# A nanobody against a Sporosarcina DUF2187 protein

The starting design is a 113-residue nanobody (VHH) that sits against the end of its target, a DUF2187 domain-containing protein from Sporosarcina. Every structure here is modelled and every outcome is a computed estimate, with no experiment to confirm either.

Target: MKELIRLAFPRKDRPISDFVASRYVDEVISFNRNQHEVSGTIHKILENSVIVKISEADAEQIGAASNMTVVAHKNYTVE

Starting design: QVQLVESGGGLVQPGRSLRLSCAASGYTISHFRRAWYRQAPGKQRELVASIRGSGRTDYADSVKGRFTISRDNGKNTVYLQMNSLKPEDTAVYYCNVNRSKYWGQGTQVTVSS

A model of the two together, with the target as the first chain:
């Protein structure tokens, strides 16, 4: 069912949003994960998300496997 | 270019309320940290309140319970509701977006009997 819904509404080709186009490596962002507000720096910018470098302490607090975690563009705040 | 315009300042008696607005143009601010700072004469500028895209808010201890930061993303605007105003709240209030990057020109708030 989910796969059919995604296939039935294919993504249009569209330019990267101005917001995403303005992001840069090492930019400070924050996000909420497991009821903790966490800050980190952008490591890599992907089409729908960023890879964020966070402290090892914050990674343990939110249950992340490493100090790198993925955050969708809609789910972080540019600090 | 990004423009932030504050409004709503004025002269009021202690115990009264004011609502500050900051309207942004040329830039959508909903995904950015938005904040109000204030600076009284001869003092350092201080954070009053901030709000993040998640809706998380933070307040200076001196204003907790009296001031409320809020947003209307559809109007690209951030607000500061200031209740139970005291003479100590007298300052120029500045809207800030993206930490220290974008600032409004400021609006004067004066609380005096």
């Amino acid at each position: 069912m989910k796969e059919l819904i995604r296939l039935a509404f294919p993504r249009k080709d569209r330019p990267i949003s101005d917001f995403v186009a303005s992001r840069y490596v090492d930019e400070v962002i924050s996000f909420n994960r497991n009821q903790h507000e966490v800050s980190g720096t952008i490591h890599k910018i992907l089409e729908n998300s960023v890879i964020v470098k966070i402290s090892e302490a914050d990674a343990e607090q939110i249950g992340a496997a490493s100090n790198m975690t993925v955050v969708a563009h809609k789910n972080y705040t540019v600090e | 270019q990004v423009q932030l315009v504050e409004s709503g300042g004025g002269l009021v008696q202690p115990g009264r309320s004011l609502r500050l607005s900051c309207a942004a143009s040329g830039y959508t601010i909903s995904h950015f940290r938005r904040a109000w700072y204030r600076q009284a004469p001869g003092k350092q500028r201080e954070l009053v309140a901030s709000i993040r895209g998640s809706g998380r808010t933070d307040y200076a201890d001196s204003v907790k319970g009296r001031f409320t930061i809020s947003r209307d993303n559809g109007k690209n605007t951030v607000y500061l509701q200031m209740n139970s105003l005291k003479p100590e709240d007298t300052a120029v209030y500045y809207c800030n977006v993206n930490r220290s990057k974008y600032w409004g020109q400021g609006t004067q708030v004066t609380v005096s009997s």

Residues are numbered sequentially along each chain, not by an antibody scheme. In CDR1, the binder's H31 and R33 make backbone-to-backbone hydrogen bonds with target V78. H31 also rests against target F19 and K74, while its neighbour F32 lies against target F19, a helix residue, and V78.

Target E79, the last residue of the sequence shown, forms salt bridges with the binder's R33, R52 and R99, and its backbone pairs with that of R99 in CDR3. In CDR2, R52 touches target E37 and T77, and the backbone of G53 hydrogen-bonds to T77. The binder's S54 hydrogen-bonds to E37, which sits on a strand, and R56 leans on the same glutamate.

Each variant mutates the running best, initially this design, and is compared with it.

## Around the target's F19, V78 and E79

F32->Y + R99->Y lowers predicted affinity sharply. The model cannot place this variant with confidence, so only the old contacts can guide us. Tyrosine keeps the ring at 32 but removes the positive charge that R99 offered to target E79. That lost salt bridge is a plausible cause, though this pair alone cannot establish it.

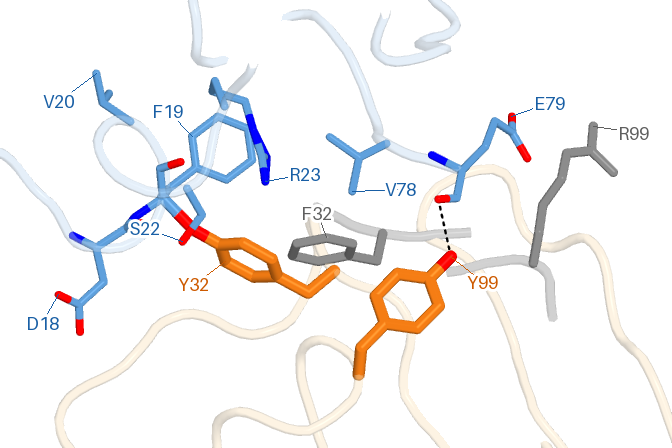
F32->Y + R99->Y near target F19, R23, V78 and E79, with old side chains in gray, new ones in orange and target residues in blue. Dashes in these pictures mark polar contacts in a single prediction; the text follows the consensus of the predictions, so the two can differ.

With H31->A + F32->S, computed binding drops steeply and no reliable pose emerges. Both original rings lay against target F19, with H31 also reaching K74 and F32 reaching V78. Alanine and serine are probably too small to cover that surface.

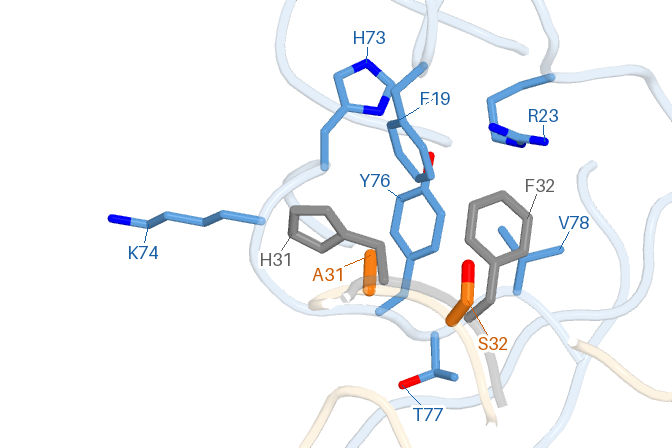
H31->A + F32->S laid onto the earlier design's pose, near target F19, K74 and V78.

R52->N ranks lower. The arginine touched target E37 and T77 and formed a salt bridge with E79, whereas asparagine offers neutral hydrogen bonds to the two glutamates. Elsewhere in the binder, R56 gains a salt bridge to E37, but R33 loses its bridge to E79 and S54 its hydrogen bond to E37. A long, positive side chain seems to suit this acidic spot better.

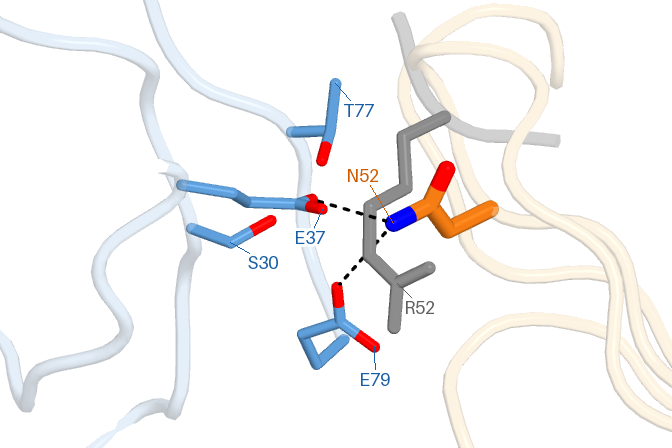
R52->N among target S30, E37, T77 and E79.

F32->P + R99->S is predicted to weaken binding greatly, and the model finds no convincing arrangement. Proline removes the aromatic ring from target F19 and V78 and constrains the backbone between two residues that pair with V78. Serine gives up the salt bridge to target E79. Either could be enough.

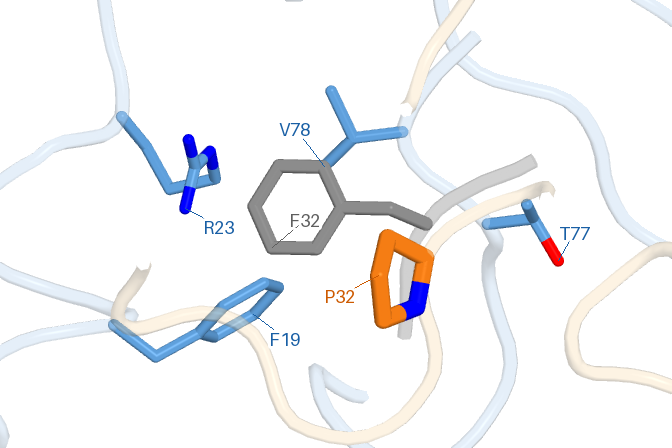
F32->P laid onto the earlier design's pose, near target F19, R23, T77 and V78.

Predicted affinity also falls far with F32->L + R56->S, again without a dependable pose. Leucine is hydrophobic but lacks the flat face that phenylalanine presented to target F19, and serine has much less reach toward target E37 than arginine. Their effects cannot be separated, and the starting design remains the running best.

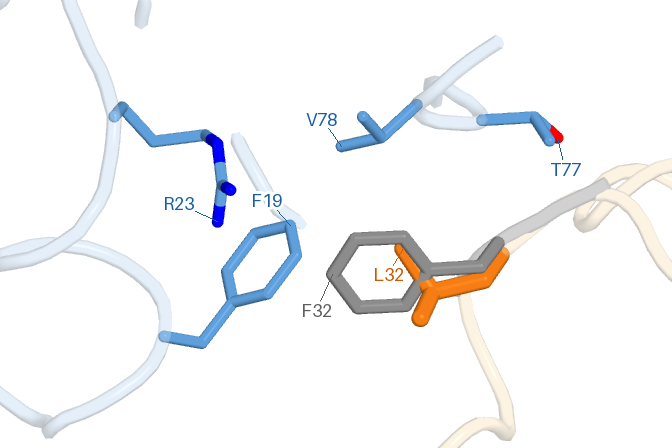
F32->L laid onto the earlier design's pose, near target F19 and V78.

## From the target's F19 across to E37

H31->N + R56->Y raises predicted affinity and becomes the running best. Asparagine keeps the contact with target F19 and the backbone bond to V78, but no longer reaches K74. Tyrosine lies against target E37 as the arginine did, while the binder's R52 loses its contact there. These contacts do not explain the gain, and neither mutation can take the credit alone.

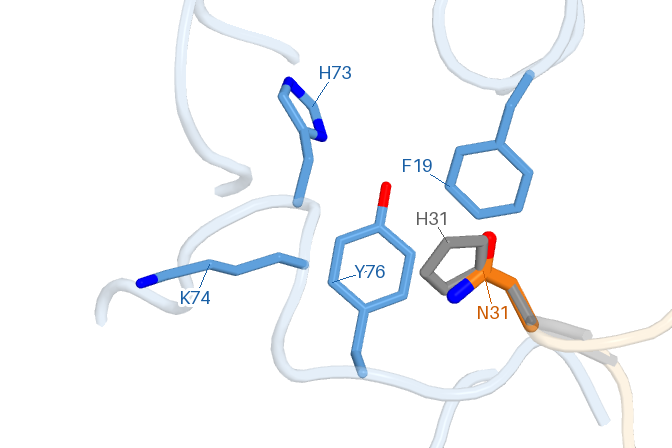
H31->N beside target F19, H73, K74 and Y76.

R52->Q ranks far lower, with no trustworthy pose. The arginine had been resting on target T77 and forming a salt bridge with E79. Glutamine is longer than the asparagine tried earlier but equally uncharged, which supports the inference that charge matters here.

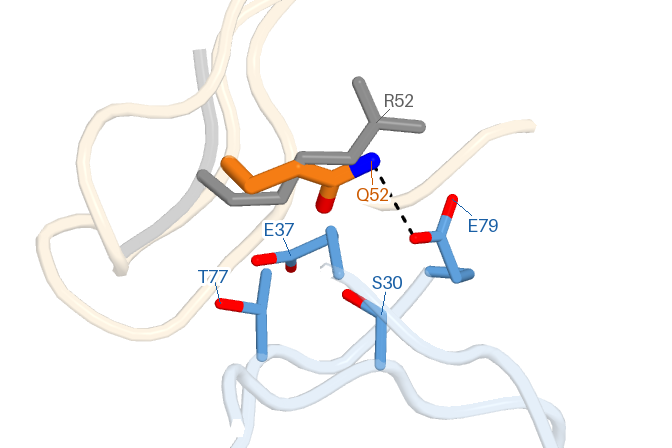
R52->Q near target S30, E37, T77 and E79.

For F32->I + N98->K, computed binding goes down. Isoleucine keeps the contact with target V78 but loses F19. The binder's N98 only grazed target V78 and E79, while lysine presses against both, hydrogen-bonds to target Y24 and forms a salt bridge with target E27. It also brings a positive charge close to target R23. That repulsion, the lost ring, or both may outweigh the added contacts.

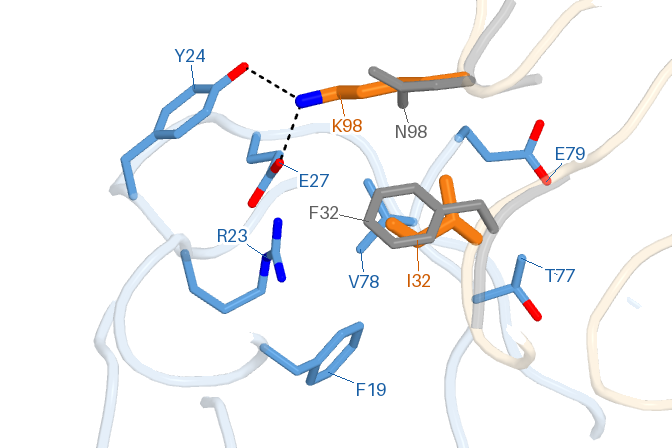
N98->K + F32->I among target F19, R23, Y24, E27, V78 and E79.

F32->Y alone leaves predicted affinity about the same and is not carried forward. The ring still covers target F19 and V78, and the hydroxyl adds a hydrogen bond to target R23. An exposed hydrogen bond often gains little, because it replaces bonds to water. This result points to R99->Y as the likelier culprit in the first variant, although the background has since changed.

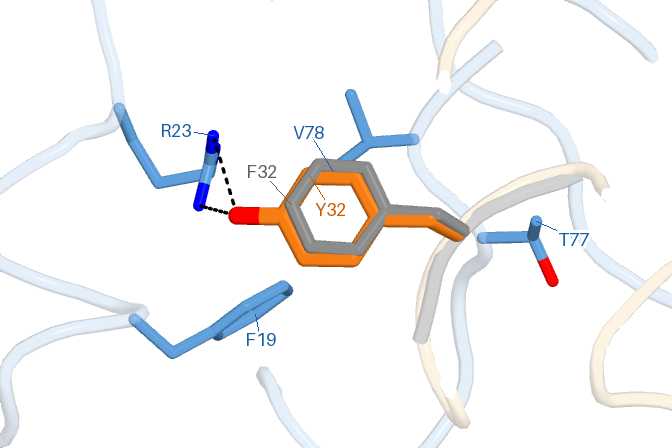
F32->Y beside target F19, R23 and V78.

## The target's H73 to V78 stretch and its neighbours

G53->L is predicted to strengthen binding and becomes the running best. The backbone hydrogen bond to target T77 survives, and leucine now lies against target N75, which glycine had no side chain to reach. The binder's N31 also gains hydrogen bonds to the backbone of target H73 and Y76. Filling this space may help both CDR1 and CDR2 settle against the target loop.

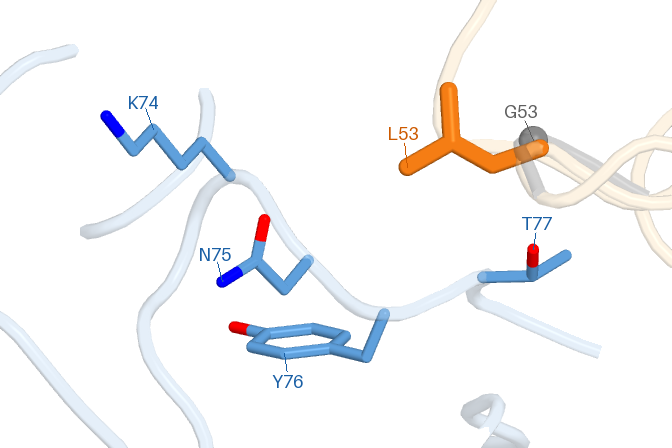
G53->L beside target K74, N75, Y76 and T77.

With Y27->F + F32->W, predicted affinity decreases sharply and the model gives no confident placement. The binder's Y27 had no consistent target contact, though it could help shape CDR1. Tryptophan may be too bulky for the place phenylalanine occupied against target F19 and V78, but the pair leaves this unproven.

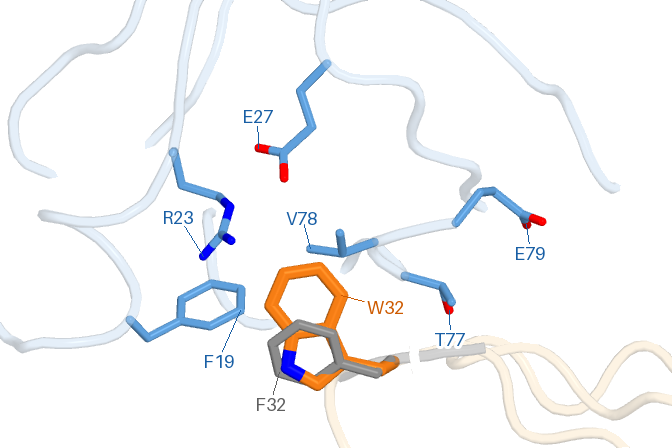
F32->W laid onto the earlier design's pose, near target F19, R23 and V78.

Y56->F + N98->S ranks about level with the running best and is not kept. Phenylalanine rests on target E37 as tyrosine did, suggesting that the hydroxyl is dispensable. Serine, like asparagine, only brushes target V78 and E79.

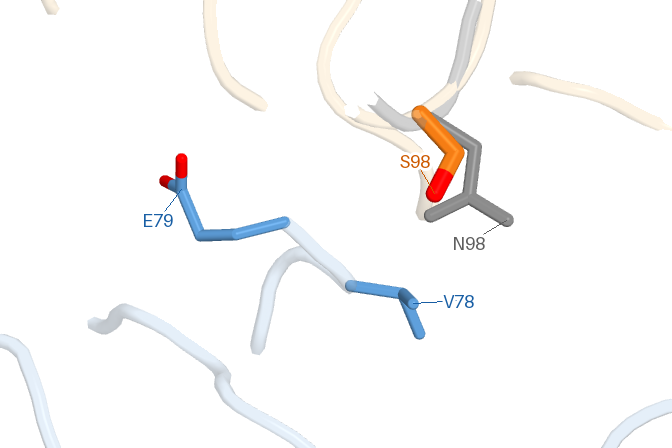
N98->S near target V78 and E79.

Computed binding goes far down with S54->N + Y56->K. Asparagine still hydrogen-bonds to target E37 and lysine still lies against it, so the contacts do not account for the loss. Lysine forms no salt bridge there, a reminder that placing opposite charges side by side does not guarantee a benefit.

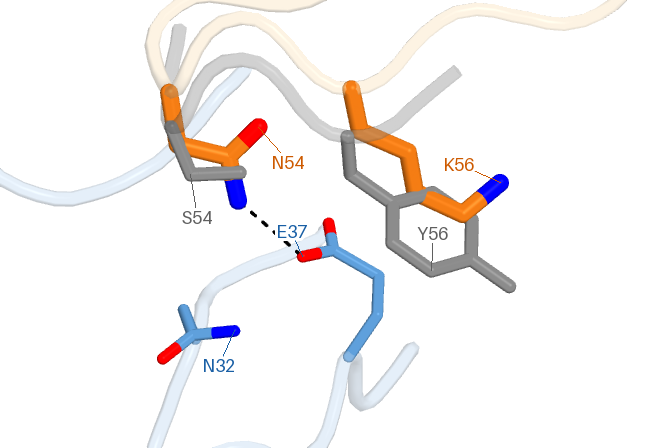
S54->N + Y56->K near target N32 and E37.

Predicted affinity increases with N31->Q + F32->Y, making this the running best. Glutamine keeps the contact with target F19 and the hydrogen bonds to the backbone of H73, Y76 and V78. Longer by one carbon, it also reaches target K74. Tyrosine again adds a hydrogen bond to target R23 while covering F19 and V78.

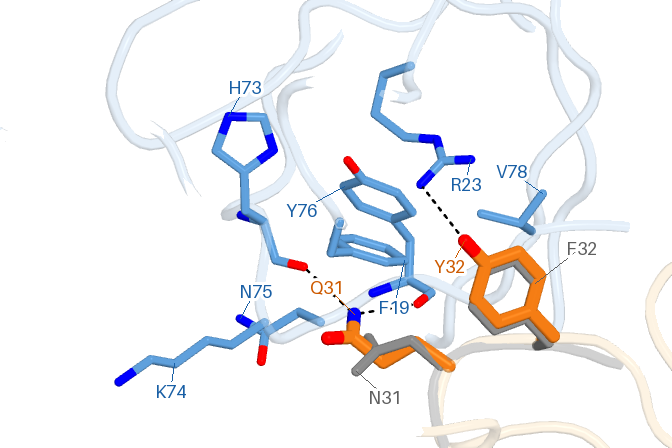
N31->Q + F32->Y among target F19, R23, H73, K74, Y76 and V78.

The reversion Y32->F leaves computed binding essentially unchanged, so Y32 stays. The hydrogen bond to target R23 disappears, but the ring still meets F19 and V78. This isolates glutamine at 31 as the main source of the preceding gain, plausibly because it combines polar bonding with the reach to target K74.

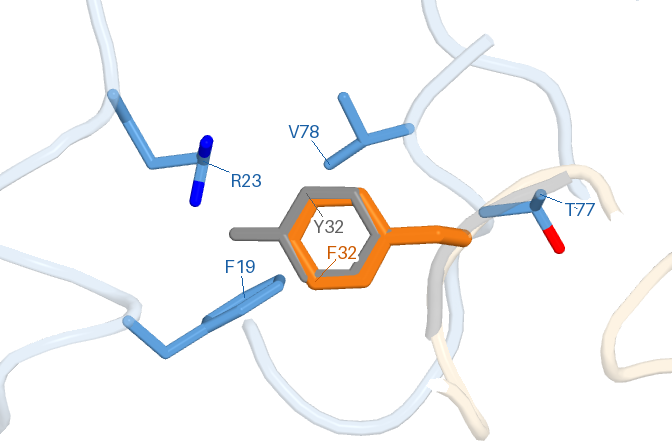
Y32->F beside target F19, R23 and V78.

L53->I ranks lower. The backbone bond to target T77 remains, but the contact with N75 is gone. Isoleucine is the same size as leucine and branches closer to the backbone, so shape seems to matter here beyond hydrophobicity.

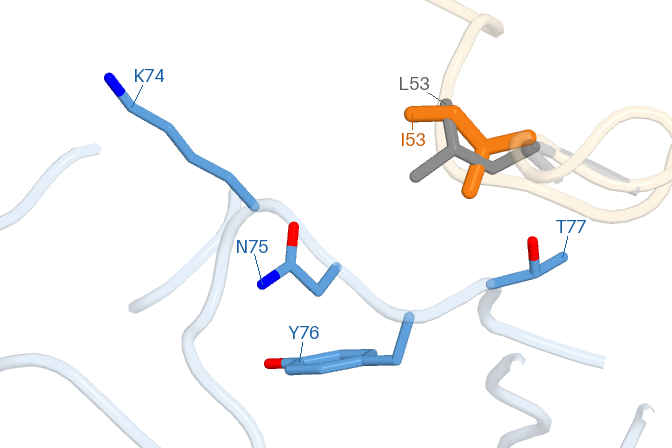
L53->I beside target K74, N75, Y76 and T77.

Q31->R + L53->S is predicted to weaken binding substantially. Arginine keeps the contact with target F19 and the bonds to the target backbone, but loses K74. Serine touches target T77, giving up both the backbone bond to it and the contact with N75.

The changes spread through the binder. R52 leaves target T77 for a hydrogen bond to target S30 and a salt bridge to E37, and Y32 now leans on target R23. R33 loses its salt bridge to target E79, and S54 its bond to E37. The new contacts apparently do not make up for those lost, and the cost cannot be assigned to either mutation.

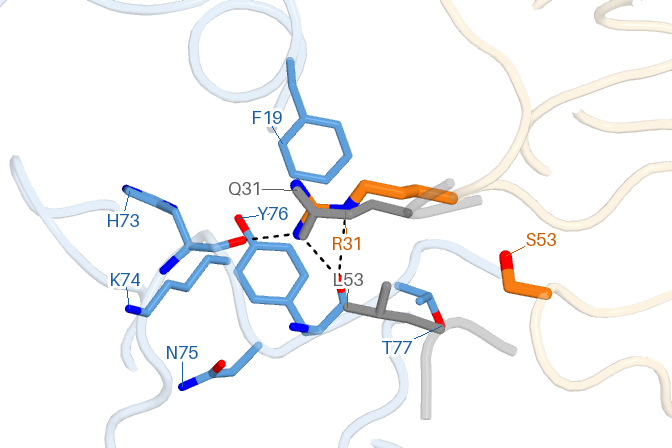
Q31->R + L53->S among target F19, H73, K74, N75, Y76 and T77.

For I29->T + Q31->L, predicted affinity falls steeply and no reliable pose is found. Leucine's side chain cannot make the hydrogen bonds that glutamine offered to the backbone of target H73 and Y76. The binder's I29 had no lasting target contact but may support CDR1 from within, so either mutation could contribute.

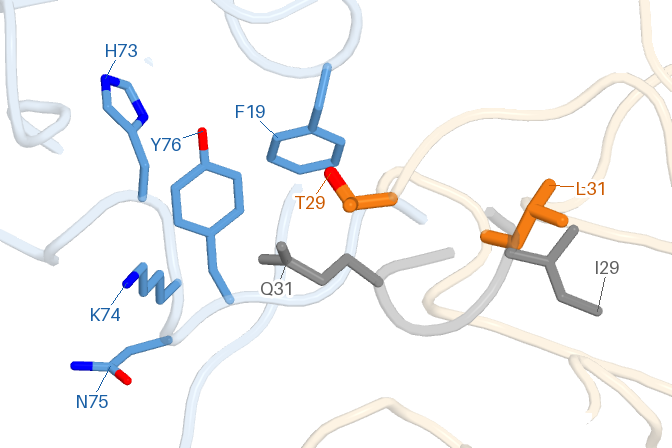
Q31->L + I29->T laid onto the earlier design's pose, near target F19, H73, K74 and Y76.

## The whole interface

The best design overall differs from the start by H31->Q + F32->Y + G53->L + R56->Y. It ranks far higher than the starting design, and its interface is predicted with confidence.

Final design: QVQLVESGGGLVQPGRSLRLSCAASGYTISQYRRAWYRQAPGKQRELVASIRLSGYTDYADSVKGRFTISRDNGKNTVYLQMNSLKPEDTAVYYCNVNRSKYWGQGTQVTVSS

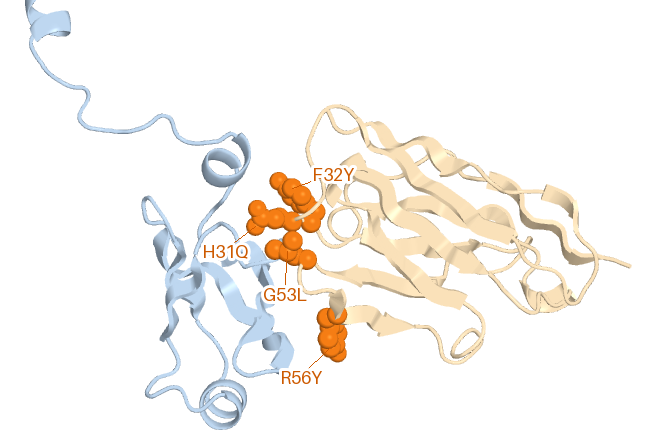
The whole final complex, with the target in pale blue, the binder in pale orange and the side chains that differ from the start as orange spheres.

## What this target wants from a binder

The predictions favor a binder whose backbone pairs with target V78 and E79, supported by side chains on either side. At binder position 31 they favor glutamine, which bonds to the backbone of target H73 and Y76 while reaching F19 and K74. Position 32 suits phenylalanine or tyrosine over target F19 and V78. Position 53 suits leucine, which reaches target N75 where glycine and isoleucine do not.

Around target E79, the predictions favor keeping the arginines at binder positions 33, 52 and 99. The evidence is most direct for 52, since 99 changes only in pairs and 33 is never mutated. Beside target E37, serine at 54 works with either tyrosine or phenylalanine at 56.

The clearest things to avoid are neutral amides at 52 and isoleucine at 53. With less certainty, because they appear only in pairs, the predictions also disfavor non-aromatic residues or tryptophan at 32, alanine, leucine or arginine at 31, serine at 53, lysine at 98, and asparagine at 54 combined with lysine at 56.